# Reading the interface of a minibinder for a DUF4194 protein

The target is a bacterial DUF4194 domain-containing protein. Its binding site is built mostly from helices, with several loop residues and a little strand, and mixes nonpolar, polar and charged side chains.

Target sequence: MNSHWQDLASNSNGYYEEDDFAAATYRLVTDQVIYHSDLKGRKIYSIIDQYERHIAKALAPLGVTIGVDRQLLYAYALPQHPSLTTATIPQTMFALVLRGLYEDGMRAGQVSDDSGEIICDFIELQEKYRLMTNRELPPKGELETLIRTARRWGIVRRLEAGDTHLSGLNIESDDGGIAIRPAIRVILGEAALQQLALWGAKDRDVELPPAEDSDAQQPSPDDIP

The minibinder has 63 residues and meets the target through two helices and the long loop between them.

Starting sequence: MAKSWQELIQEALEEAEEEQERLEAESESDLERRVPGPGSFGDEFNPDNKKLLKRLKKHLGLD

Predicted starting complex, target first:
Amino acid sequence: MNSHWQDLASNSNGYYEEDDFAAATYRLVTDQVIYHSDLKGRKIYSIIDQYERHIAKALAPLGVTIGVDRQLLYAYALPQHPSLTTATIPQTMFALVLRGLYEDGMRAGQVSDDSGEIICDFIELQEKYRLMTNRELPPKGELETLIRTARRWGIVRRLEAGDTHLSGLNIESDDGGIAIRPAIRVILGEAALQQLALWGAKDRDVELPPAEDSDAQQPSPDDIP
Amino acid sequence: MAKSWQELIQEALEEAEEEQERLEAESESDLERRVPGPGSFGDEFNPDNKKLLKRLKKHLGLD
């Protein structure tokens, strides 16, 4: 079936098998974001980086586009036509606050040159969440669930001991914050933000008339002069 | 007339906040109700994703 993978494996000088290409393609879609810095993502990122065109061709008929950031070493998959009903309201608000924090960090020069990540302790997160939403950050149990979901989306990770070494002046413990990851700029890019900004207008404001697709100009005798 | 990143984020947040307030005013909000958000193809609770992943497995020869 996938003779394309067989040709790629043959041309890889024994580094990769057919199953490696199929698995990398599947993981890119299911995980959405693959970071080279993640141990389990390193081989998969390398395949995607080297064979981006072939993987993009394999995914295009399924309505999936991909990209690779070769400076920050991550790959991602996005729908060509994004669905609008993919998250709960708290998950969406949390992700938007993280997106705002990332934008602020970029402007302040706080993005790591190596990882493209921004360290955010929970005090900063509470303050920014309150400023942006006029609500309090959710309590610890719900917050953990929000963070786990954002991790699955590829836009955050939990801080580890190495992170506190680099930024330890502002964080007293490893449990005191998160790292916001650079794929957030792609996942919550301009198109996604525009869709999020407009979805309520389609439900509550009827300034955009819903589809007049039923106005398909069927050849009725009255329409033909 | 291009909107800044801050304006786009602010507008998206305002829509989410309005929907949350509406659901809270209704008192029996569906905590699992899905609305716009980043999402992931791997979210199997979404039936469109389940169909996509099934097609993807067949396409890749993994099933």
């Amino acid at each position: 079936m996938n003779s394309h993978w067989q040709d790629l494996a043959s041309n890889s000088n024994g580094y990769y098998e057919e199953d490696d290409f199929a698995a990398a393609t599947y993981r890119l879609v299911t995980d959405q974001v693959i970071y080279h810095s993640d141990l389990k993502g390193r081989k998969i990122y390398s395949i995607i980086d080297q064979y981006e065109r072939h993987i993009a061709k394999a995914l295009a008929p399924l309505g999936v586009t991909i990209g690779v950031d070769r400076q920050l070493l991550y790959a991602y998959a996005l729908p060509q036509h994004p669905s609008l009903t993919t998250a709960t309201i708290p998950q969406t608000m949390f992700a938007l606050v993280l997106r705002g924090l990332y934008e602020d960090g970029m402007r302040a020069g706080q993005v790591s040159d190596d990882s493209g990540e921004i360290i955010c302790d929970f005090i900063e997160l509470q303050e920014k969440y309150r400023l942006m939403t006029n609500r309090e950050l959710p309590p610890k149990g719900e917050l953990e669930t929000l963070i786990r979901t954002a991790r699955r989306w590829g836009i955050v990770r939990r801080l580890e001991a190495g992170d506190t070494h680099l930024s330890g002046l502002n964080i007293e413990s490893d449990d005191g914050g998160i790292a916001i990851r650079p794929a957030i700029r792609v996942i919550l890019g301009e198109a996604a933000l525009q869709q999020l900004a407009l979805w309520g207008a389609k439900d509550r404001d009827v300034e955009l008339p819903p589809a007049e697709d039923s106005d398909a100009q069927q050849p009725s005798p009255d329409d033909i002069p | 007339m291009a909107k800044s990143w801050q304006e786009l984020i602010q507008e998206a947040l305002e829509e989410a906040e309005e929907e949350q307030e509406r659901l809270e005013a209704e008192s029996e909000s569906d905590l699992e109700r899905r609305v716009p958000g980043p999402g992931s193809f791997g979210d199997e609770f979404n039936p469109d994703n389940k169909k996509l992943l099934k097609r993807l497995k067949k396409h890749l020869g993994l099933d």

All structures and changes in binding described here are predictions, not measurements. Each candidate is made from, and compared with, the best design so far, called the template. Mutations always belong to the binder.

## The middle of the first helix

Might the Leu13 to Met candidate be expected to bind the target more poorly? No; predicted binding is similar, and the template stays. Leucine rests against the target's Met93, Leu96 and Met132. Methionine, also nonpolar but longer, keeps these neighbours and reaches target Thr133, an addition that seems to count for little.

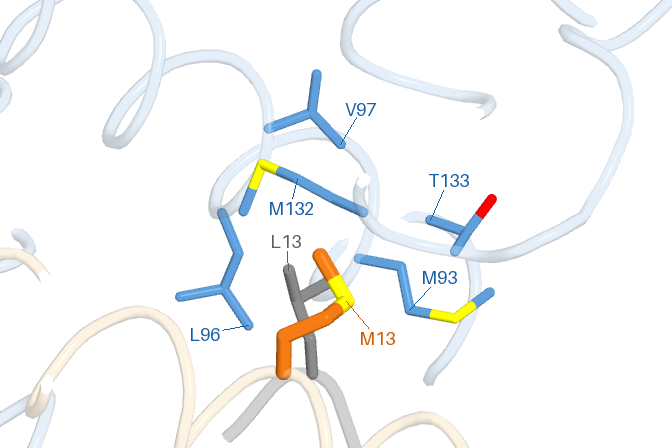
Leu13 to Met near target Met93, Leu96, Met132 and Thr133, with the old side chain gray, the new one orange and target residues blue. Only one of the repeated predictions is pictured each time, with dashes for its possible hydrogen bonds; some don't hold up in repeat predictions, and the text doesn't count them.

How does Glu15 to Lys alter the way the binder recognises the target? Modelled recognition is essentially unchanged, so glutamate stays. It lies against the target's Ala197 and Trp199 and forms a salt bridge with Arg204, whereas lysine keeps only Ala197. Tolerance of a reversed charge suggests that this salt bridge contributes little.

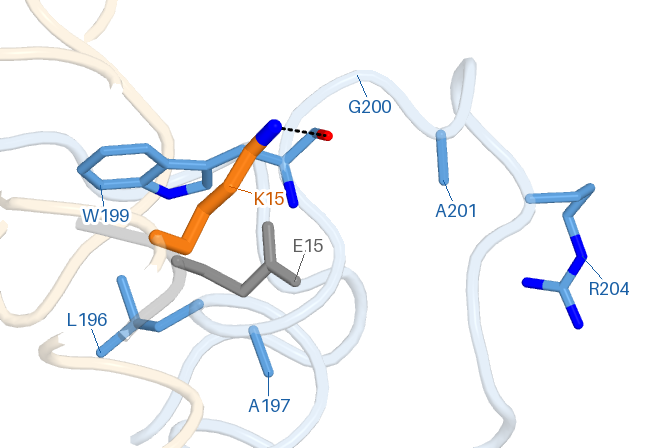
Glu15 to Lys beside target Ala197, Trp199 and Arg204.

## The connecting loop

Would Pro36 to Lys make this binder worse at binding the target or better? Worse, by prediction, and it is set aside. Proline sits against the target's Leu84 and Trp199 while restricting the loop's backbone. The lysine candidate cannot be placed reliably, but a flexible, charged residue plausibly gives up both the nonpolar fit and the stiffness.

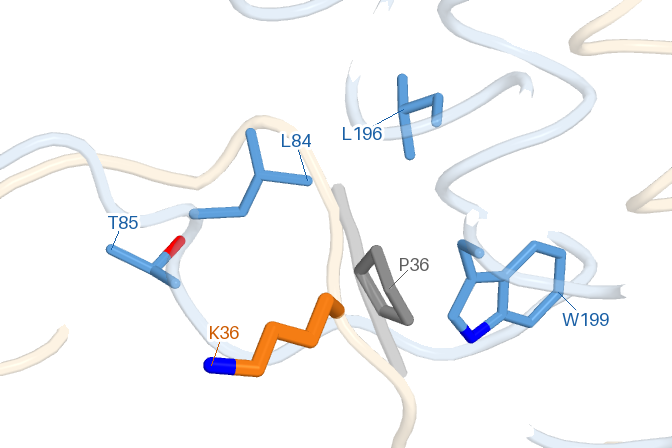
Pro36 to Lys with target Leu84, Thr85, Leu196 and Trp199.

Does Asp43 to Leu represent an improvement in binding? No, a predicted regression, so aspartate remains. It forms a salt bridge from the loop to the target's Arg152, which leucine cannot do. Losing that pairing is a reasonable explanation, though how this candidate sits on the target is uncertain.

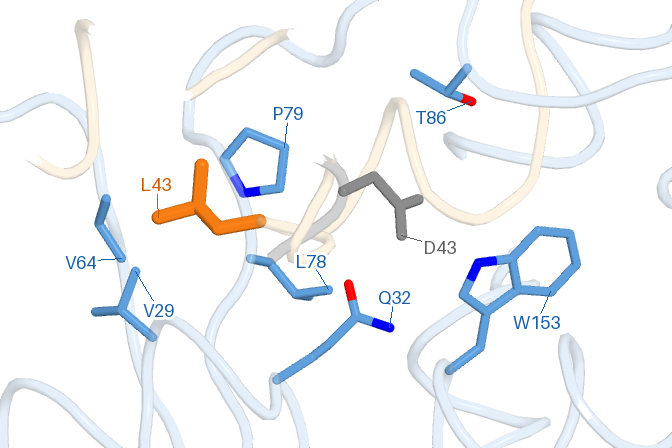
Asp43 to Leu, laid onto the template's pose, with target Gln32, Pro79, Thr86 and Trp153.

If we introduce Phe45 to Asp, what happens to binding? Predicted binding increases, and this candidate becomes the template. The loop phenylalanine only grazes target Thr86, and aspartate finds no lasting partner. Elsewhere, binder Leu8 and Phe41 gain contacts with target Glu190 and Thr85, respectively, while hydrogen bonds to target Gln91 and Gln32 disappear. These shifts do not clearly explain the gain; a polar residue may simply suit a position with so little to bury against.

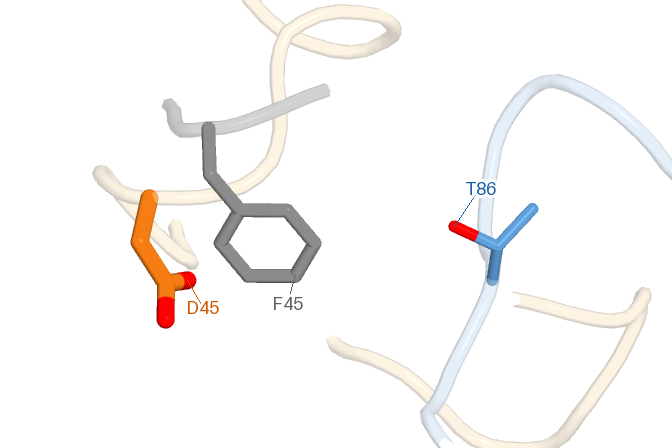
Phe45 to Asp beside target Thr86.

## Along the helices and the loop

What does Ile9 to Gln do to the interaction with the target? It is predicted to loosen it greatly, so isoleucine stays. From the first helix, isoleucine fits against the target's Arg99, Gly100 and Leu193. The glutamine candidate has no dependable placement, probably because its polar amide is costly to bury where a branched hydrocarbon fits.

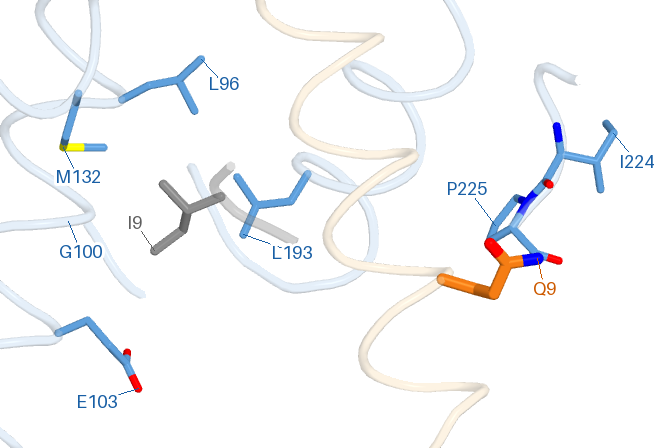
Ile9 to Gln, laid onto the template's pose, among target Leu96, Gly100, Glu103 and Leu193.

Might Glu15 to Phe be expected to weaken binding? No; computed binding is similar, and the template holds. Here glutamate touches the target's Ala197 and Ala201, while the aromatic ring meets Leu196, Trp199 and Gly200. Binder Arg33 gains a salt bridge with target Asp203, but binder Ile9 and Glu19 lose contact with target Gly100 and Trp199, respectively. The gains and losses may cancel.

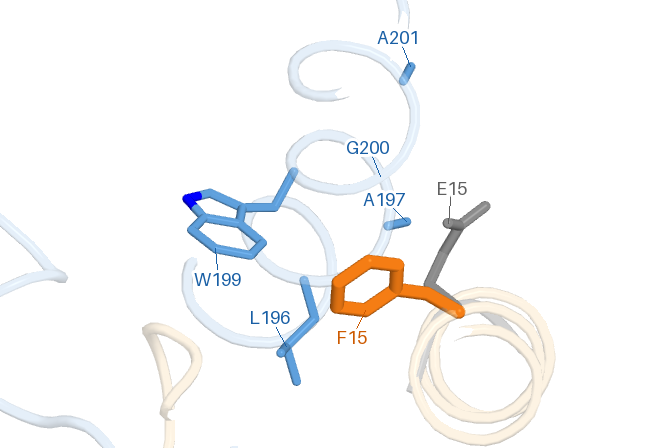
Glu15 to Phe with target Leu196, Ala197, Trp199, Gly200 and Ala201.

How do Arg33 to Lys and Lys57 to Arg together alter recognition? Predicted recognition stays about the same, and neither is kept. At loop position 33, either residue merely brushes the target's Ala87, Thr88 and Ile89, with lysine also skimming Trp199. In the second helix, Arg57 preserves the contact with target Tyr26 and adds a hydrogen bond to it. Both mutations conserve positive charge, which may be why so little changes.

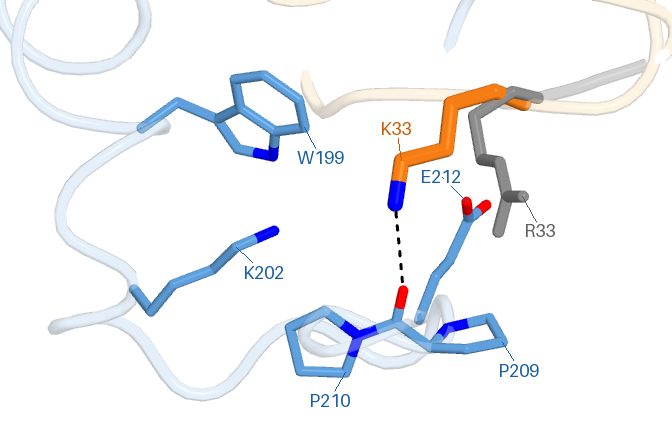
Arg33 to Lys with target Trp199, Lys202 and Glu212.

Hypothetically, would Phe41 to Ser make binding worse or better? Far worse, in the prediction, and the template stays. This loop phenylalanine nestles among the target's Val29, Val64, Ala77, Leu78, Pro79, Leu84 and Thr85. No trustworthy arrangement emerges with serine, which is presumably too small and polar to fill that largely hydrophobic pocket.

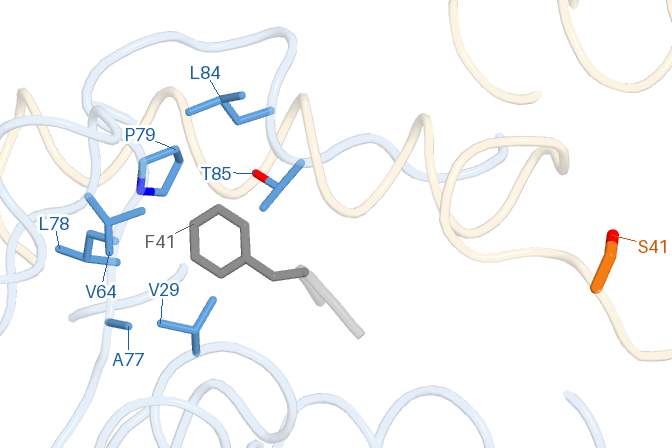
Phe41 to Ser, laid onto the template's pose, among target Val29, Val64, Pro79 and Leu84.

Does combining Leu23 to Tyr with Phe41 to Leu improve binding? No; it is predicted to be neither better nor worse, and neither mutation is carried forward. In the first helix, Leu23 hardly reaches target Ile89, and tyrosine makes no consistent contact. Leu41 retains the target's Val29, Leu84 and Thr85 while losing the rest of the pocket. Set beside serine, this suggests that a sizeable nonpolar side chain can serve without being aromatic, although the paired mutation limits that inference.

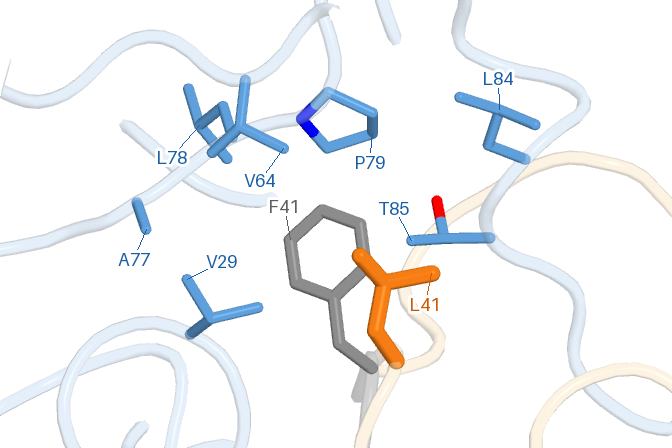
Phe41 to Leu among target Val29, Val64, Pro79, Leu84 and Thr85.

If we introduce Gly39 to Ser, what happens to binding? Computed binding decreases, so glycine remains. Glycine lies lightly against the target around Gln32, Thr85 and Trp153. Serine adds a backbone hydrogen bond to target Gln32 and a contact with Pro79, but among other shifts, binder Gly37 loses its backbone pairing with target Thr85. Glycine may permit a loop shape that is worth more than the new contacts.

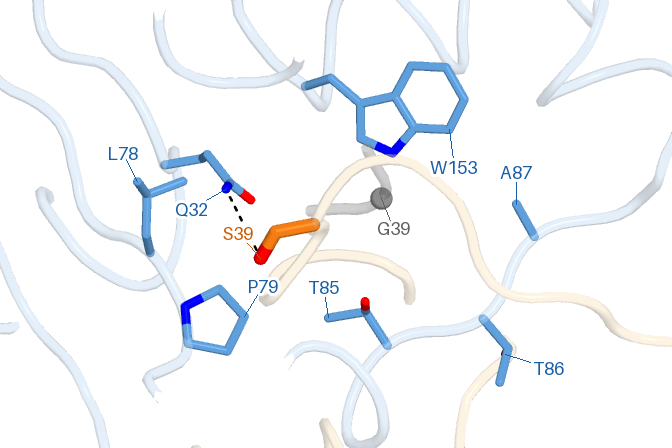
Gly39 to Ser near target Gln32, Pro79, Thr85 and Trp153.

What does Leu60 to Ile do to the interaction? Nothing notable; the modelled interaction holds, and leucine stays. Near the end of the second helix, it touches the target's Trp5, Thr25 and Tyr26. Isoleucine keeps these, adding target Ala22 and a backbone hydrogen bond to target Trp5. This patch appears to accept either hydrocarbon shape.

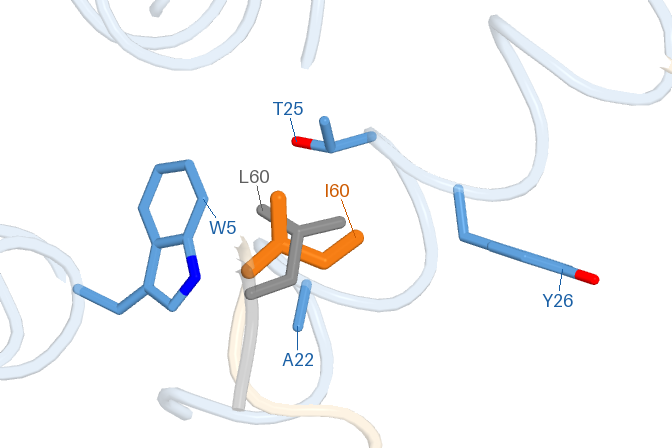
Leu60 to Ile against target Trp5, Ala22, Thr25 and Tyr26.

Might a candidate with the binder's own Trp5 to Asp, plus Glu15 to Lys, be expected to bind more poorly? No; predicted binding is similar, and the template is unchanged. Tryptophan covers the target's Glu103, Gly189, Glu190 and Leu193. Aspartate instead forms salt bridges with target Arg99 and Arg185, while sitting near the like charge of Glu103. Lys15 keeps target Ala197 and loses Ala201. Since that mutation was neutral on an earlier template, charge pairing at position 5 may roughly repay the lost ring.

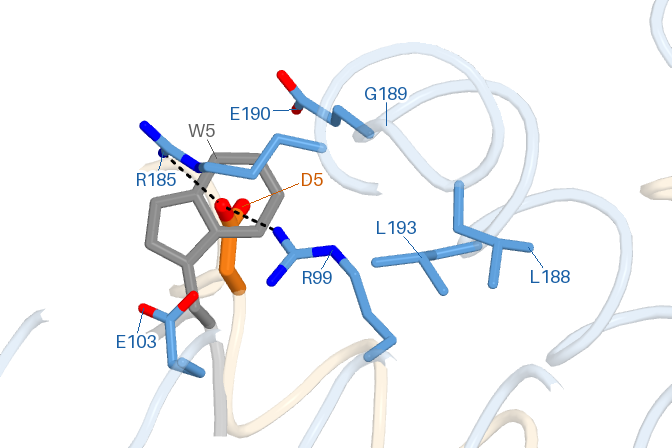
Binder Trp5 to Asp with target Arg99, Glu103, Arg185 and Leu193.

## The start of the loop

How does Asp30 to Pro alter recognition of the target? Predicted recognition improves, and the candidate becomes the template, keeping Asp45. Aspartate has no settled contact here, whereas proline leans on the target's Pro90. Binder Leu8 meanwhile loses target Glu190. The small nonpolar contact between the rings may help, as may proline's stiffening of the loop.

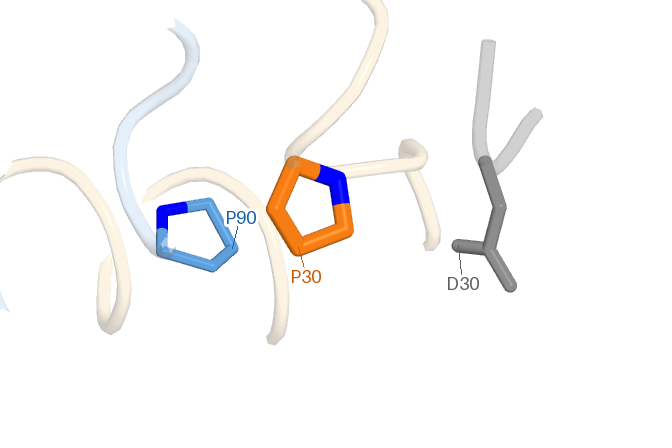
Asp30 to Pro beside target Pro90, with the old binder laid onto the new pose.

## Around the target's Val29 and Val64

Would Leu52 to Phe make the binder worse at binding or better? Better, as modelled, and Phe52 joins the template. In the preceding template, this leucine of the second helix makes no sustained contact, while the larger ring reaches the target's Leu62. The loop adjusts too: binder Ser40 trades target Trp153 for a hydrogen bond to the backbone of target Thr30, and binder Asp43 picks up Trp153. Extra nonpolar reach, a resettled loop or both could account for the gain.

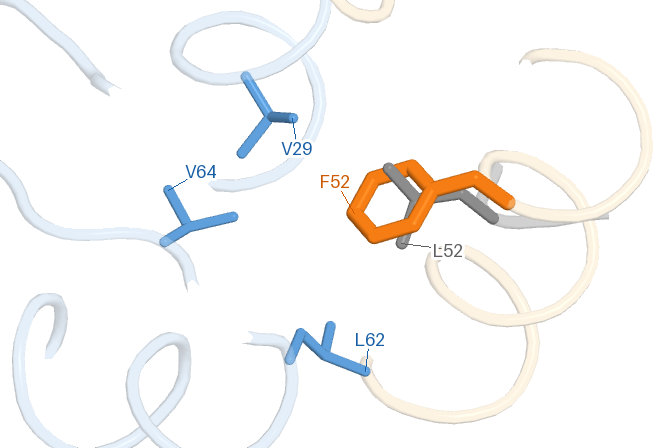
Leu52 to Phe with target Val29, Leu62 and Val64.

Does Phe41 to Asp represent an improvement? No, a large predicted regression, and phenylalanine stays. Its ring contacts the target's Val29, Val64, Pro79, Leu84 and Thr85, whereas aspartate only skirts Leu84, Thr86, Gln91, Arg152 and Trp153. Backbone hydrogen bonds from binder Gly37 and Pro38 to the target also vanish. As with serine, the likely cause is an unfilled hydrophobic pocket, here accompanied by a disturbed loop.

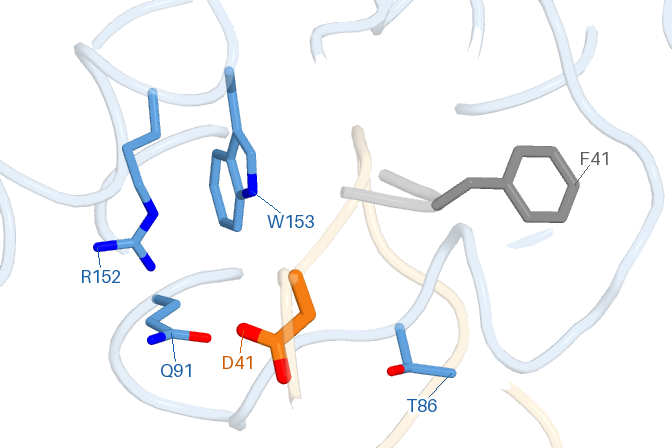
Phe41 to Asp with target Thr86, Gln91, Arg152 and Trp153, the old binder laid onto the new pose.

## The first helix beside the target's Trp199

If we introduce Glu15 to Ala, what happens to binding? Predicted binding stays put, as does the template. Glutamate's contacts with the target's Ala197 and Trp199, and its salt bridge with Arg204, give way to a contact with Leu196. With lysine, phenylalanine and alanine all tolerated, this position seems to demand no particular chemistry.

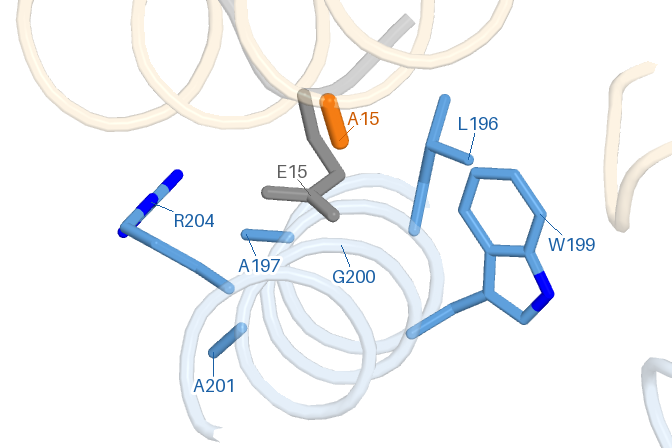
Glu15 to Ala near target Leu196, Ala197, Trp199 and Arg204.

What do Ala16 to Leu and Leu31 to Glu together do to the interaction? They are predicted to tighten it, and both enter the template. Alanine scarcely reaches the target's Ile89, Thr92 and Met93, while leucine settles against Thr92, Met93, Leu96 and Trp199. In the loop, Glu31 touches target Pro90 just as leucine does. Filling the hydrophobic space at position 16 is an appealing explanation, but neither mutation is tested alone, so the credit belongs to the pair.

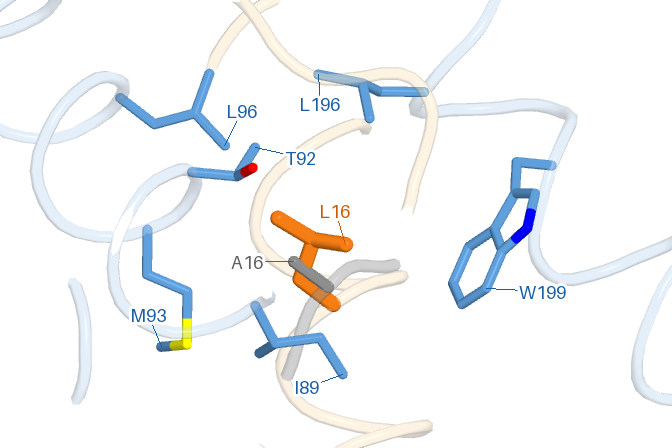
Ala16 to Leu among target Thr92, Met93, Leu96 and Trp199.

## The interface as a whole

The best design overall carries Phe45 to Asp, Asp30 to Pro, Leu52 to Phe, Ala16 to Leu and Leu31 to Glu. It is predicted to bind far better than the start, and its interface is modelled with confidence.

Final sequence: MAKSWQELIQEALEELEEEQERLEAESESPEERRVPGPGSFGDEDNPDNKKFLKRLKKHLGLD

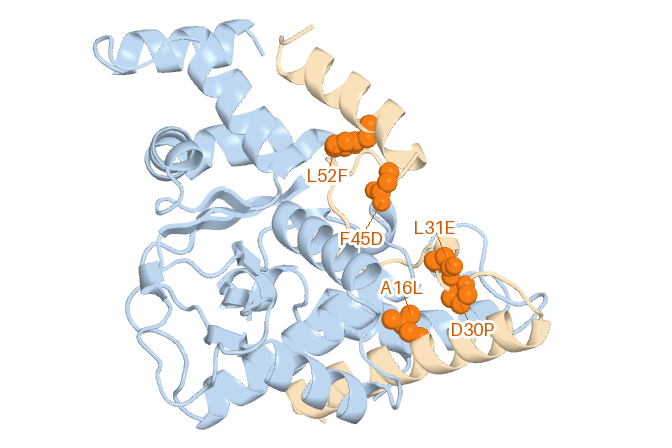
The final complex, with the target pale blue, the binder pale orange and side chains that differ from the start shown as orange spheres.

On the first helix, the predictions favor a nonpolar face of Ile9, Ala12, leucine or methionine at 13, and Leu16 (tested only alongside Glu31), set against the target's Met93, Leu96, Leu193 and Trp199. Binder position 15 is permissive, and position 5 appears to accept either aromatic packing or an acid paired with target arginines. On the second helix they favor Phe52, which ends up against target Val29 and Val64, and leucine or isoleucine at 60 beside target Tyr26.

In the binder's loop, they favor a bulky hydrophobic residue at 41, prolines at 30 and 36, and glycine at 39. They also favor Asp43 facing target Arg152, and Asp45, which hydrogen bonds to target Gln91 in the final model. They argue against lysine at 36, serine at 39 and leucine at 43, and most strongly against polar replacements for Ile9 or Phe41.